Scientist: The target is the glutaredoxin-like protein NrdH from Microbacterium: MSLPSHLTAPPSGDITVWTKPSCVQCTAVKRRLTEAGVPFTERDLTAEEHESDLEYFRKLGYRSAPITAHGAVAVPGFVPAEIDRIIAAWRAEKDAEVGA

The starting nanobody, numbered sequentially, is: QVQLQESGGGLVQAGGSLRLSCAASGNISGINFVGWYRQAPGKEREFVAGIYGGEPDYADSVKGRFTISRDNAKNTVYLQMNSLKPEDTAVYYCAASDGDGLSDYWGQGTQVTVSS

The two are predicted to dock like this:
């Protein structure tokens, strides 16, 4: 995950959910994506190989999981409206790919 | 700090009902997610039901049987469990977190046992 480069651009690409052990809100985010049929990669934000990702998010002001990322857009916490916007953007991207 | 205290667990026959309560105390002004989780013997803890901003969400296994509700005047969240099945037997935990998940809080748990 690189730093967001342009916040006005539509989100694109695969969805990543950054999690932590025993995370109250992480299960809610993952279940909402799964119910919507939206694939995602889960990454443990506390794992040693993700130390640079943790530092990146801390500089942006995000302190803990979950963080749901789609392209340059990141949503901290379980905020249903924001997760639904990510779902909608992902679906629109996939529809455009099929139509191409 | 936030303290969560569950109550209402017990032994009930299949088909019966129970209502769990989760009373919250302490500095709760930042809490925007409250939910119920359960852990059966030998299994991992799983999500049961939760409320974010007043909107309830349910695991598929309990939809139509369980209802989560909140009484803000009492700082209490309820889980009404109807049509109970032996597979609902578990320790039920109340959990809460703030907006971006910075702080997570867990109750001590309350045992629910459903006999066939």
């Amino acid at each position: 995950m690189s730093l967001p480069s342009h916040l006005t651009a539509p989100p694109s690409g695969d969805i990543t959910v950054w999690t932590k052990p025993s995370c109250v809100q992480c299960t809610a985010v993952k279940r909402r994506l799964t119910e919507a049929g939206v694939p995602f990669t889960e990454r443990d934000l506390t794992a040693e190989e993700h130390e640079s990702d943790l530092e990146y998010f801390r500089k942006l002001g995000y302190r803990s999981a979950p963080i749901t990322a789609h392209g340059a857009v990141a949503v901290p916490g379980f905020v249903p409206a924001e997760i639904d916007r990510i779902i909608a953007a992902w679906r629109a991207e996939k529809d455009a790919e099929v139509g191409a | 700090q936030v303290q969560l205290q569950e109550s209402g667990g017990g032994l009930v026959q299949a088909g019966g009902s129970l209502r769990l309560s989760c009373a919250a105390s302490g500095n709760i002004s930042g809490i925007n997610f409250v939910g119920w989780y359960r852990q059966a013997p030998g299994k991992e803890r799983e999500f049961v039901a939760g409320i974010y901003g007043g909107e309830p969400d349910y695991a598929d296994s309990v939809k139509g049987r369980f209802t989560i509700s909140r009484d803000n005047a009492k700082n209490t969240v309820y889980l009404q469990m109807n049509s109970l099945k032996p597979e609902d037997t578990a320790v039920y935990y109340c959990a809460a977190s703030d907006g971006d998940g910075l702080s997570d809080y867990w109750g001590q748990g309350t045992q629910v046992t459903v006999s066939s």

Colleague: Every structure and binding effect we discuss is computed, not measured.

Scientist: What does G99K/L102P do in the binder's CDR3?

Colleague: Predicted affinity falls. Leu102 originally rests against target Arg63, while Gly99 only grazes target Gln25. The variant has no reliable pose, but losing glycine and adding proline may restrict the loop.

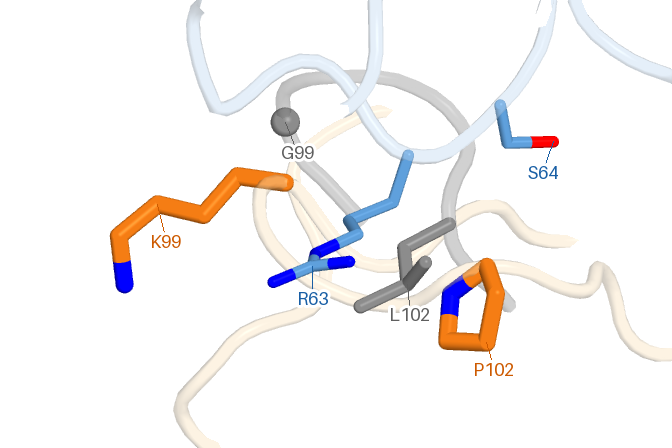
G99K/L102P overlaid on the earlier pose near Arg63 and Ser64, with old side chains gray, new ones orange and target residues blue. These views use one predicted model apiece and draw its polar contacts as dashes; the text goes by what most predictions agree on, which may be fewer bonds.

Scientist: And D100S/L102A?

Colleague: It lowers predicted affinity. Asp100 lies against target Pro76, and Leu102 against target Arg63. Shorter side chains may sacrifice that packing, though their placement is uncertain.

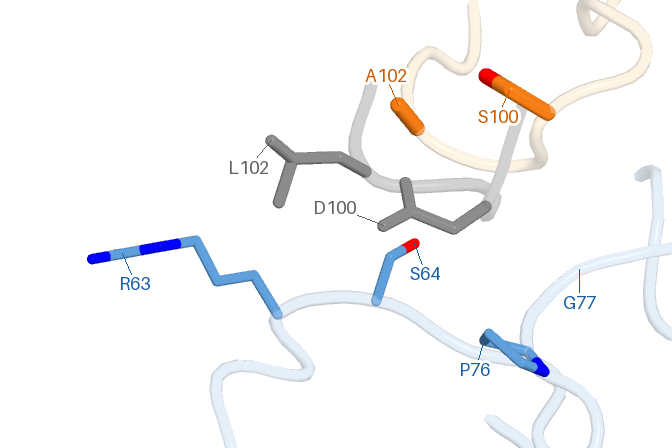
D100S/L102A beside target Arg63 and Pro76.

Scientist: What about F33N/D57Y, in CDR1 and CDR2?

Colleague: Predicted affinity falls sharply. Phe33 covers target Val24, Gln25 and Phe78, and Asp57 forms a salt bridge with target Arg31. No dependable pose emerges, plausibly because both a hydrophobic surface and a complementary charge disappear.

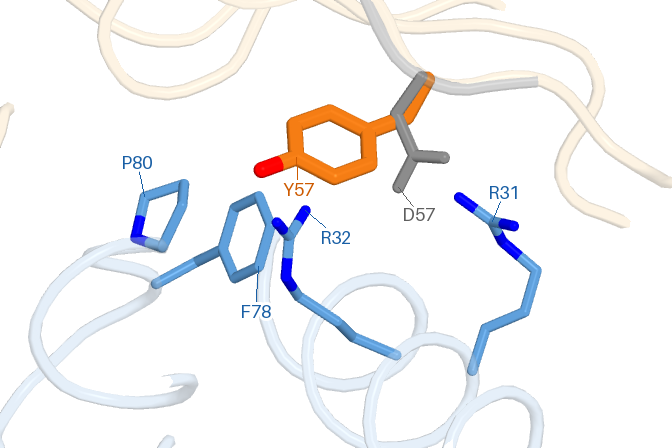
D57Y overlaid on the earlier pose near target Arg31, Arg32 and Phe78.

Scientist: How does E55G/D57S/Y58S fare in CDR2?

Colleague: There is a large fall in predicted affinity. Glu55 hardly reaches target Pro80, and Tyr58 hydrogen-bonds to target Arg31 through its backbone, which serine could also do. That makes Asp57's lost charge a suspect, although the new contacts are unresolved.

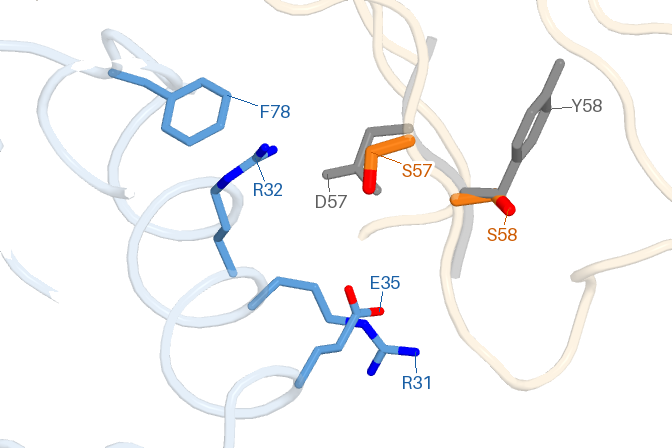
D57S/Y58S beside target Arg31, Arg32 and Glu35.

Scientist: And D57Q/S97T?

Colleague: Predicted affinity falls steeply, with no trustworthy pose. Glutamine lacks the charge to pair with target Arg31. Ser97, in CDR3, nestles against target Val24 and Gln25 and hydrogen-bonds to the latter. Threonine keeps a hydroxyl, but its extra methyl may crowd the site.

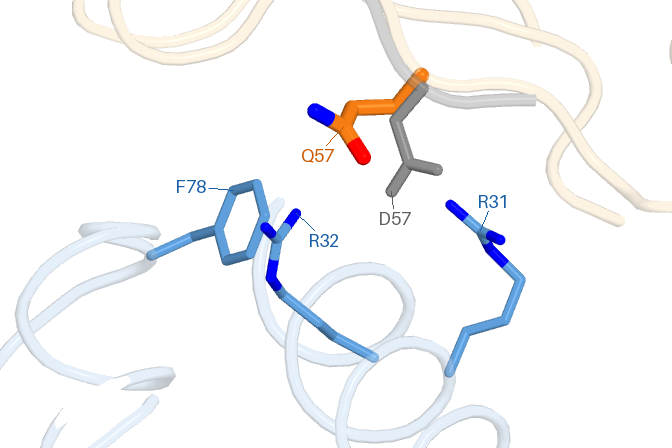
D57Q overlaid on the earlier pose near target Arg31 and Arg32.

Scientist: What happens with D57L/G101P/D104G?

Colleague: Predicted affinity falls a long way. Asp57 and Asp104 normally pair with target Arg31 and Lys20 respectively, and Gly101's backbone hydrogen-bonds to target Lys20 and Ser64. Removing both charges and stiffening the loop could undo all this, though the resulting structure is uncertain.

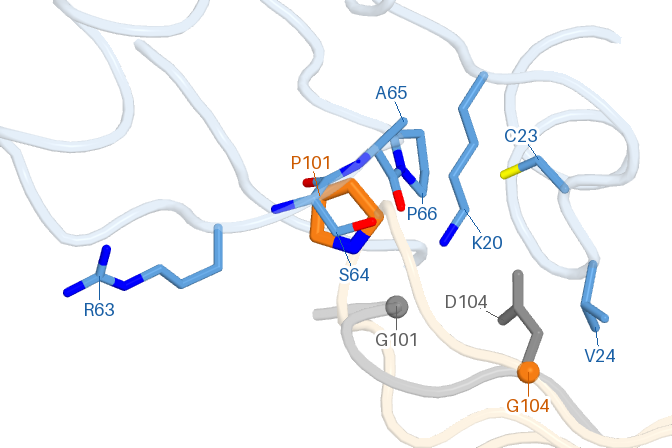
G101P/D104G overlaid on the earlier pose near target Lys20, Val24 and Ser64.

Scientist: What about S97N/D104F?

Colleague: It brings a steep fall in predicted affinity and no convincing pose. Both original residues touch target Val24. Phenylalanine cannot replace the salt bridge to target Lys20, and asparagine may be too long to reproduce serine's hydrogen bond to target Gln25.

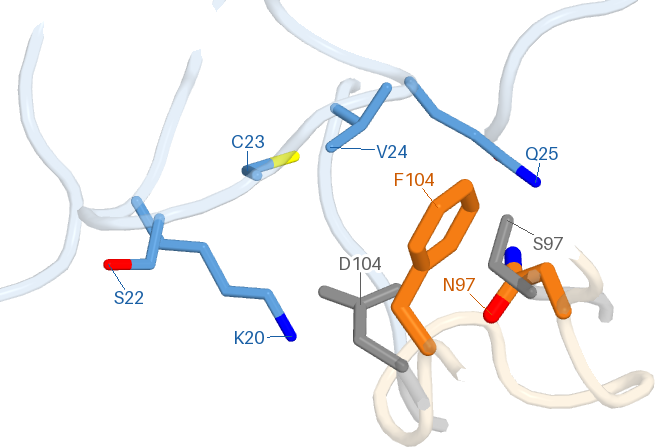
S97N/D104F beside target Lys20, Val24 and Gln25.

Scientist: And S97L/L102R?

Colleague: Predicted affinity falls heavily. Leu97 has no hydroxyl to offer target Gln25, and Arg102 puts a positive charge where leucine meets target Arg63. Crowding and repulsion are plausible, but there is no firm pose to check.

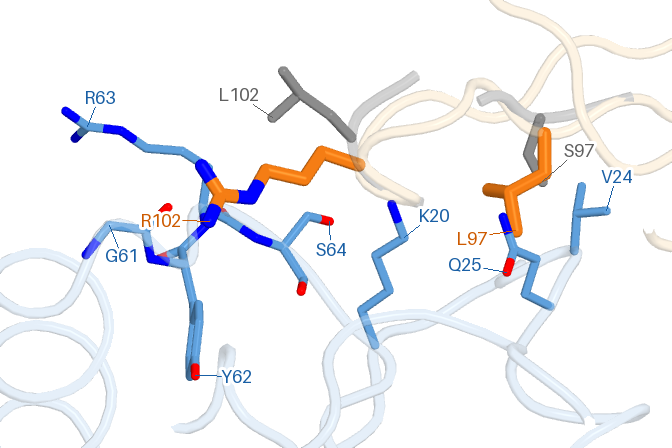
S97L/L102R overlaid on the earlier pose near target Gln25 and Arg63.

Scientist: How does S97K/G101Y do?

Colleague: The fall in predicted affinity is large. Two tiny residues, which between them hydrogen-bond to target Gln25, Lys20 and Ser64, become bulky. The new geometry is unclear, but the loop may no longer sit close enough.

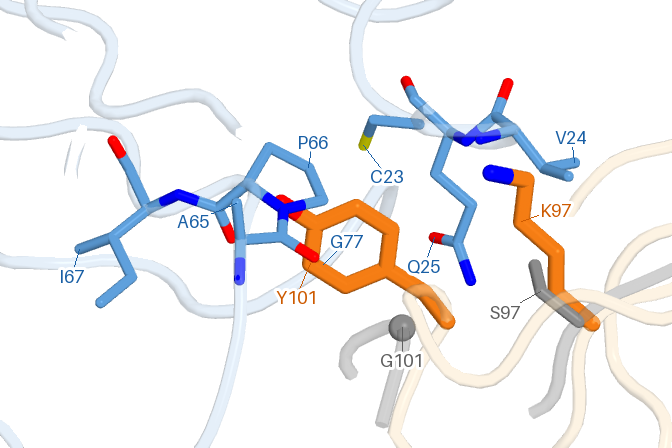
S97K/G101Y overlaid on the earlier pose near target Val24, Gln25 and Ala65.

Scientist: What about S103D/Y105R, also in CDR3?

Colleague: Predicted affinity rises, making this the best design so far. Before and after, position 103 has no persistent target contact and position 105 only brushes target Val24. Elsewhere, binder Asp100 gains a salt bridge with target Arg63, and framework Trp106 gains a hydrogen bond to target Ser22's backbone. The mutations may therefore help indirectly, by adjusting the loop.

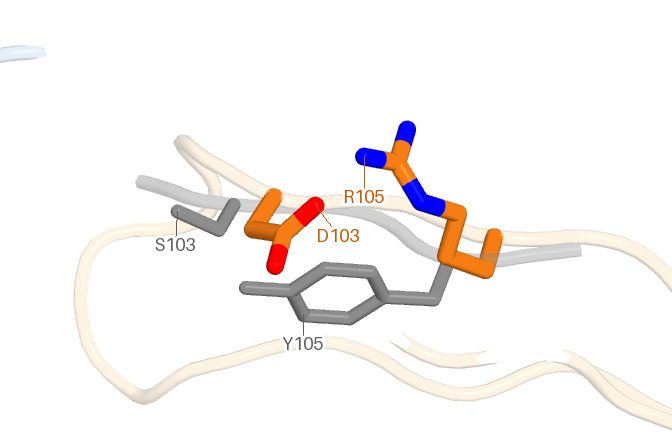
S103D/Y105R, with no target residue close enough to draw.

Scientist: Building on that, what does D100Y/D104N/R105Y do?

Colleague: Predicted affinity falls sharply, and the pose becomes unreliable. Besides reverting position 105, it removes the charges that pair Asp100 with target Arg63 and Asp104 with target Lys20, which probably contributes.

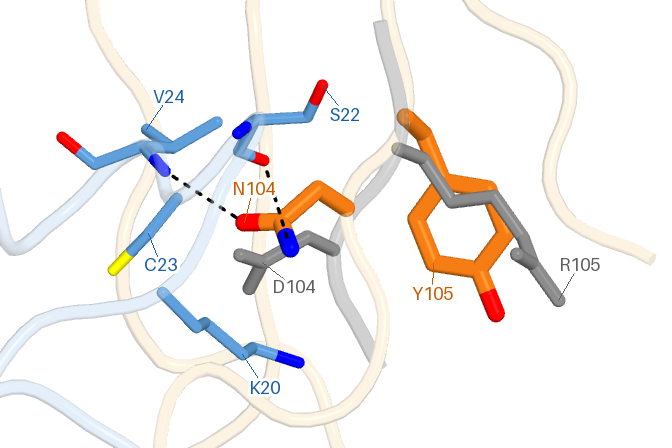
D104N/R105Y beside target Lys20, Ser22 and Val24.

Scientist: And A95N/D98F in CDR3?

Colleague: It lowers predicted affinity greatly. Ala95 sits against target Val24, where a larger polar group may fit poorly. Asp98 hydrogen-bonds to target Gln25 through its backbone, so phenylalanine's effect is hard to judge without a credible pose.

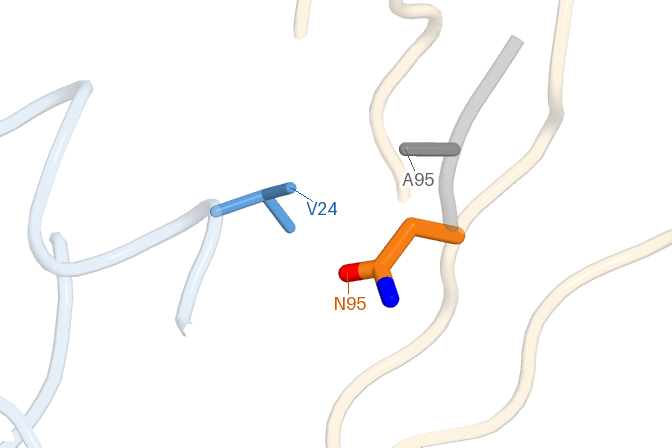
A95N beside target Val24.

Scientist: What happens with Y52R/A95I?

Colleague: Predicted affinity falls far. Tyr52, in CDR2, lies across target Phe78, Val79 and Pro80, a hydrophobic patch unlikely to welcome a charge. Isoleucine suits target Val24 chemically but may be too big. Neither new side chain can be placed confidently.

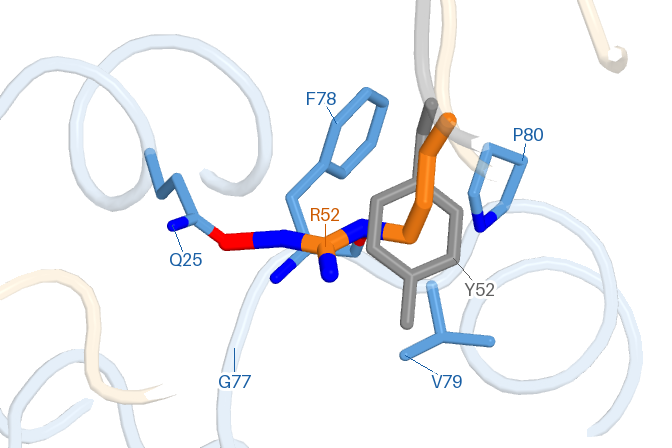
Y52R beside target Phe78, Val79 and Pro80.

Scientist: How about A96M/S97I?

Colleague: A large fall in predicted affinity follows, with no settled pose. Ala96 scarcely meets target Val24, so methionine's role is unclear. Isoleucine removes the hydroxyl that bonds to target Gln25 and, like the other replacements for Ser97, adds bulk that may not fit.

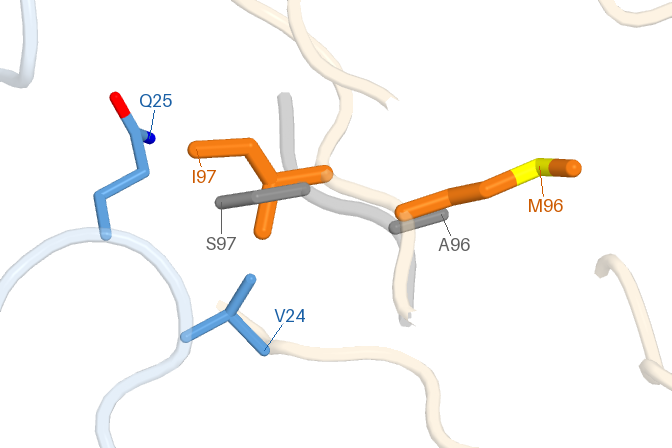
A96M/S97I overlaid on the earlier pose near target Val24 and Gln25.

Scientist: And D57S/D100Q?

Colleague: Predicted affinity falls steeply. In the best design so far, Asp57 pairs with target Arg31 and Arg32, and Asp100 with target Arg63. The new contacts are unknown, but neutral replacements cannot keep those salt bridges, a likely cause.

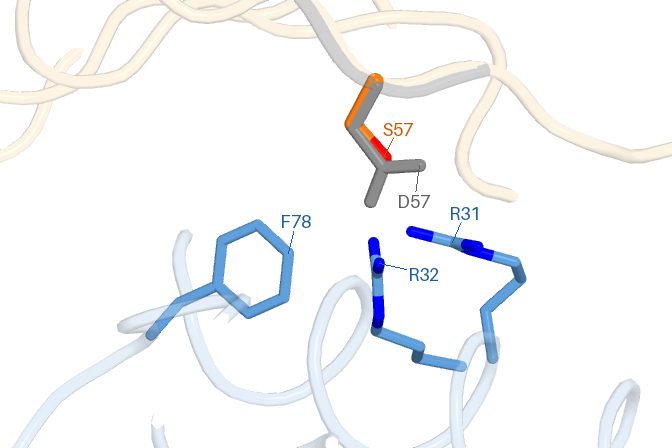
D57S overlaid on the earlier pose near target Arg31 and Arg32.

Scientist: What does Y52V/Y58L do?

Colleague: It raises predicted affinity, and both mutations carry forward. Val52 keeps tyrosine's contacts with target Phe78 and Pro80 but gives up Val79. Position 58 by now only skims target Arg31 and Glu35, as either residue. A small hydrophobic side chain seems sufficient at 52, though the contacts don't explain the gain.

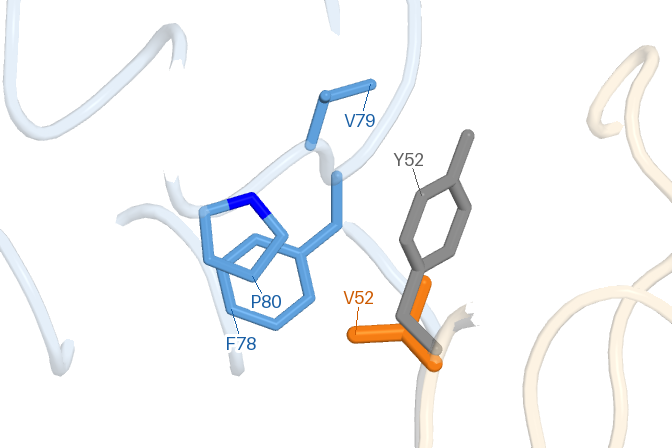
Y52V beside target Phe78, Val79 and Pro80.

Scientist: What about V52Y/G99A/D104N?

Colleague: Predicted affinity falls sharply. Tyr52 regains target Val79, and Ala99 newly grazes target Gln25. Asn104 still touches target Val24 and hydrogen-bonds to its backbone, but loses the salt bridge to target Lys20. Binder Gly101 also loses its hydrogen bonds to target Lys20 and Ser64, and binder Ser97 its packing against target Gln25. This suggests that Asp104's charge helps anchor the loop, although the other mutations may contribute.

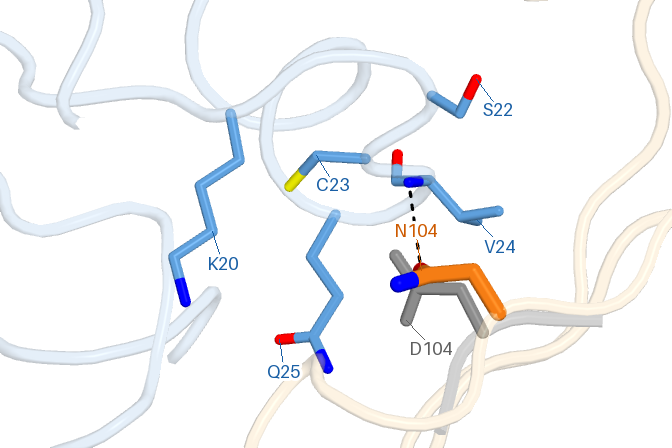
D104N beside target Lys20, Val24 and Gln25.

Scientist: And G30S/P56T/A96V, one in each CDR?

Colleague: Predicted affinity rises, so all three are kept. Positions 30 and 56 make no lasting target contact before or after, and Val96, like alanine, just brushes target Val24. The contacts offer no explanation, though a change in loop shape is possible.

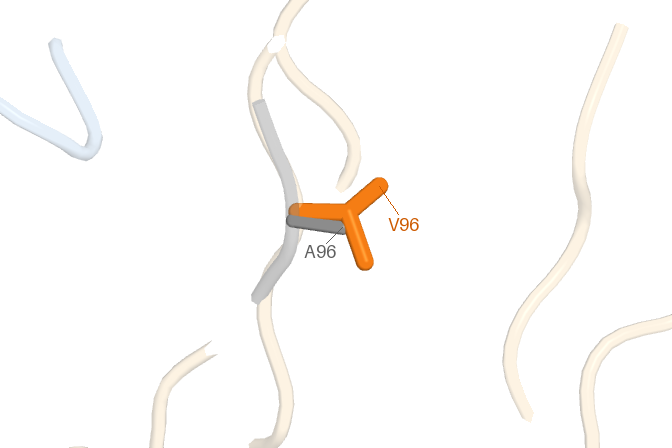
A96V, with no target residue close enough to draw.

Scientist: Where does that leave the design?

Colleague: The overall best carries G30S/Y52V/P56T/Y58L/A96V/S103D/Y105R, with a confidently modelled interface and predicted affinity far above the start: QVQLQESGGGLVQAGGSLRLSCAASGNISSINFVGWYRQAPGKEREFVAGIVGGETDLADSVKGRFTISRDNAKNTVYLQMNSLKPEDTAVYYCAVSDGDGLDDRWGQGTQVTVSS

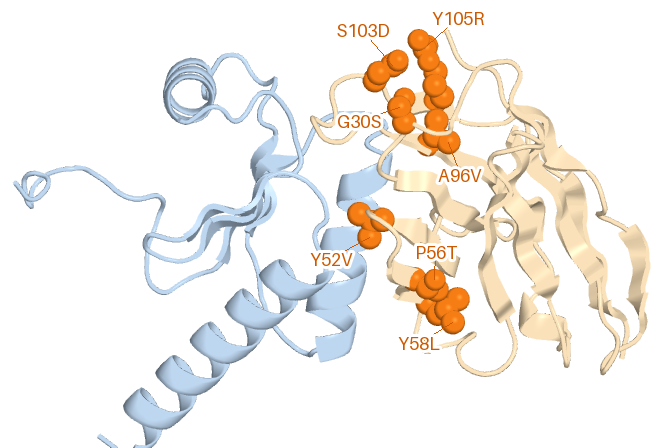
The final complex, with the target pale blue, the binder pale orange and side chains that differ from the start as orange spheres.

Scientist: What does this target want from a binder?

Colleague: The predictions favor acidic side chains facing its basic ones: binder Asp57 at target Arg31 and Arg32, Asp100 at target Arg63, and Asp104 at target Lys20.

They also favor enclosing target Val24 with the binder's aromatic Phe33, Tyr37 and Trp106 and its small Ala95 and Ser97. Tyr37 and Trp106 add hydrogen bonds to the target backbone, and Ser97 adds one to target Gln25. Glycine suits binder position 101, whose backbone meets target Lys20 and Ser64. Hydrophobic side chains suit position 52, against target Phe78 and Pro80, and position 102, against target Arg63 and Ser64.

The predictions disfavor neutralizing those aspartates or enlarging binder positions 95, 97 and 101, while the gains come mostly with changes at or beyond the interface's edge. Since every variant combines mutations, each position's individual role remains an inference.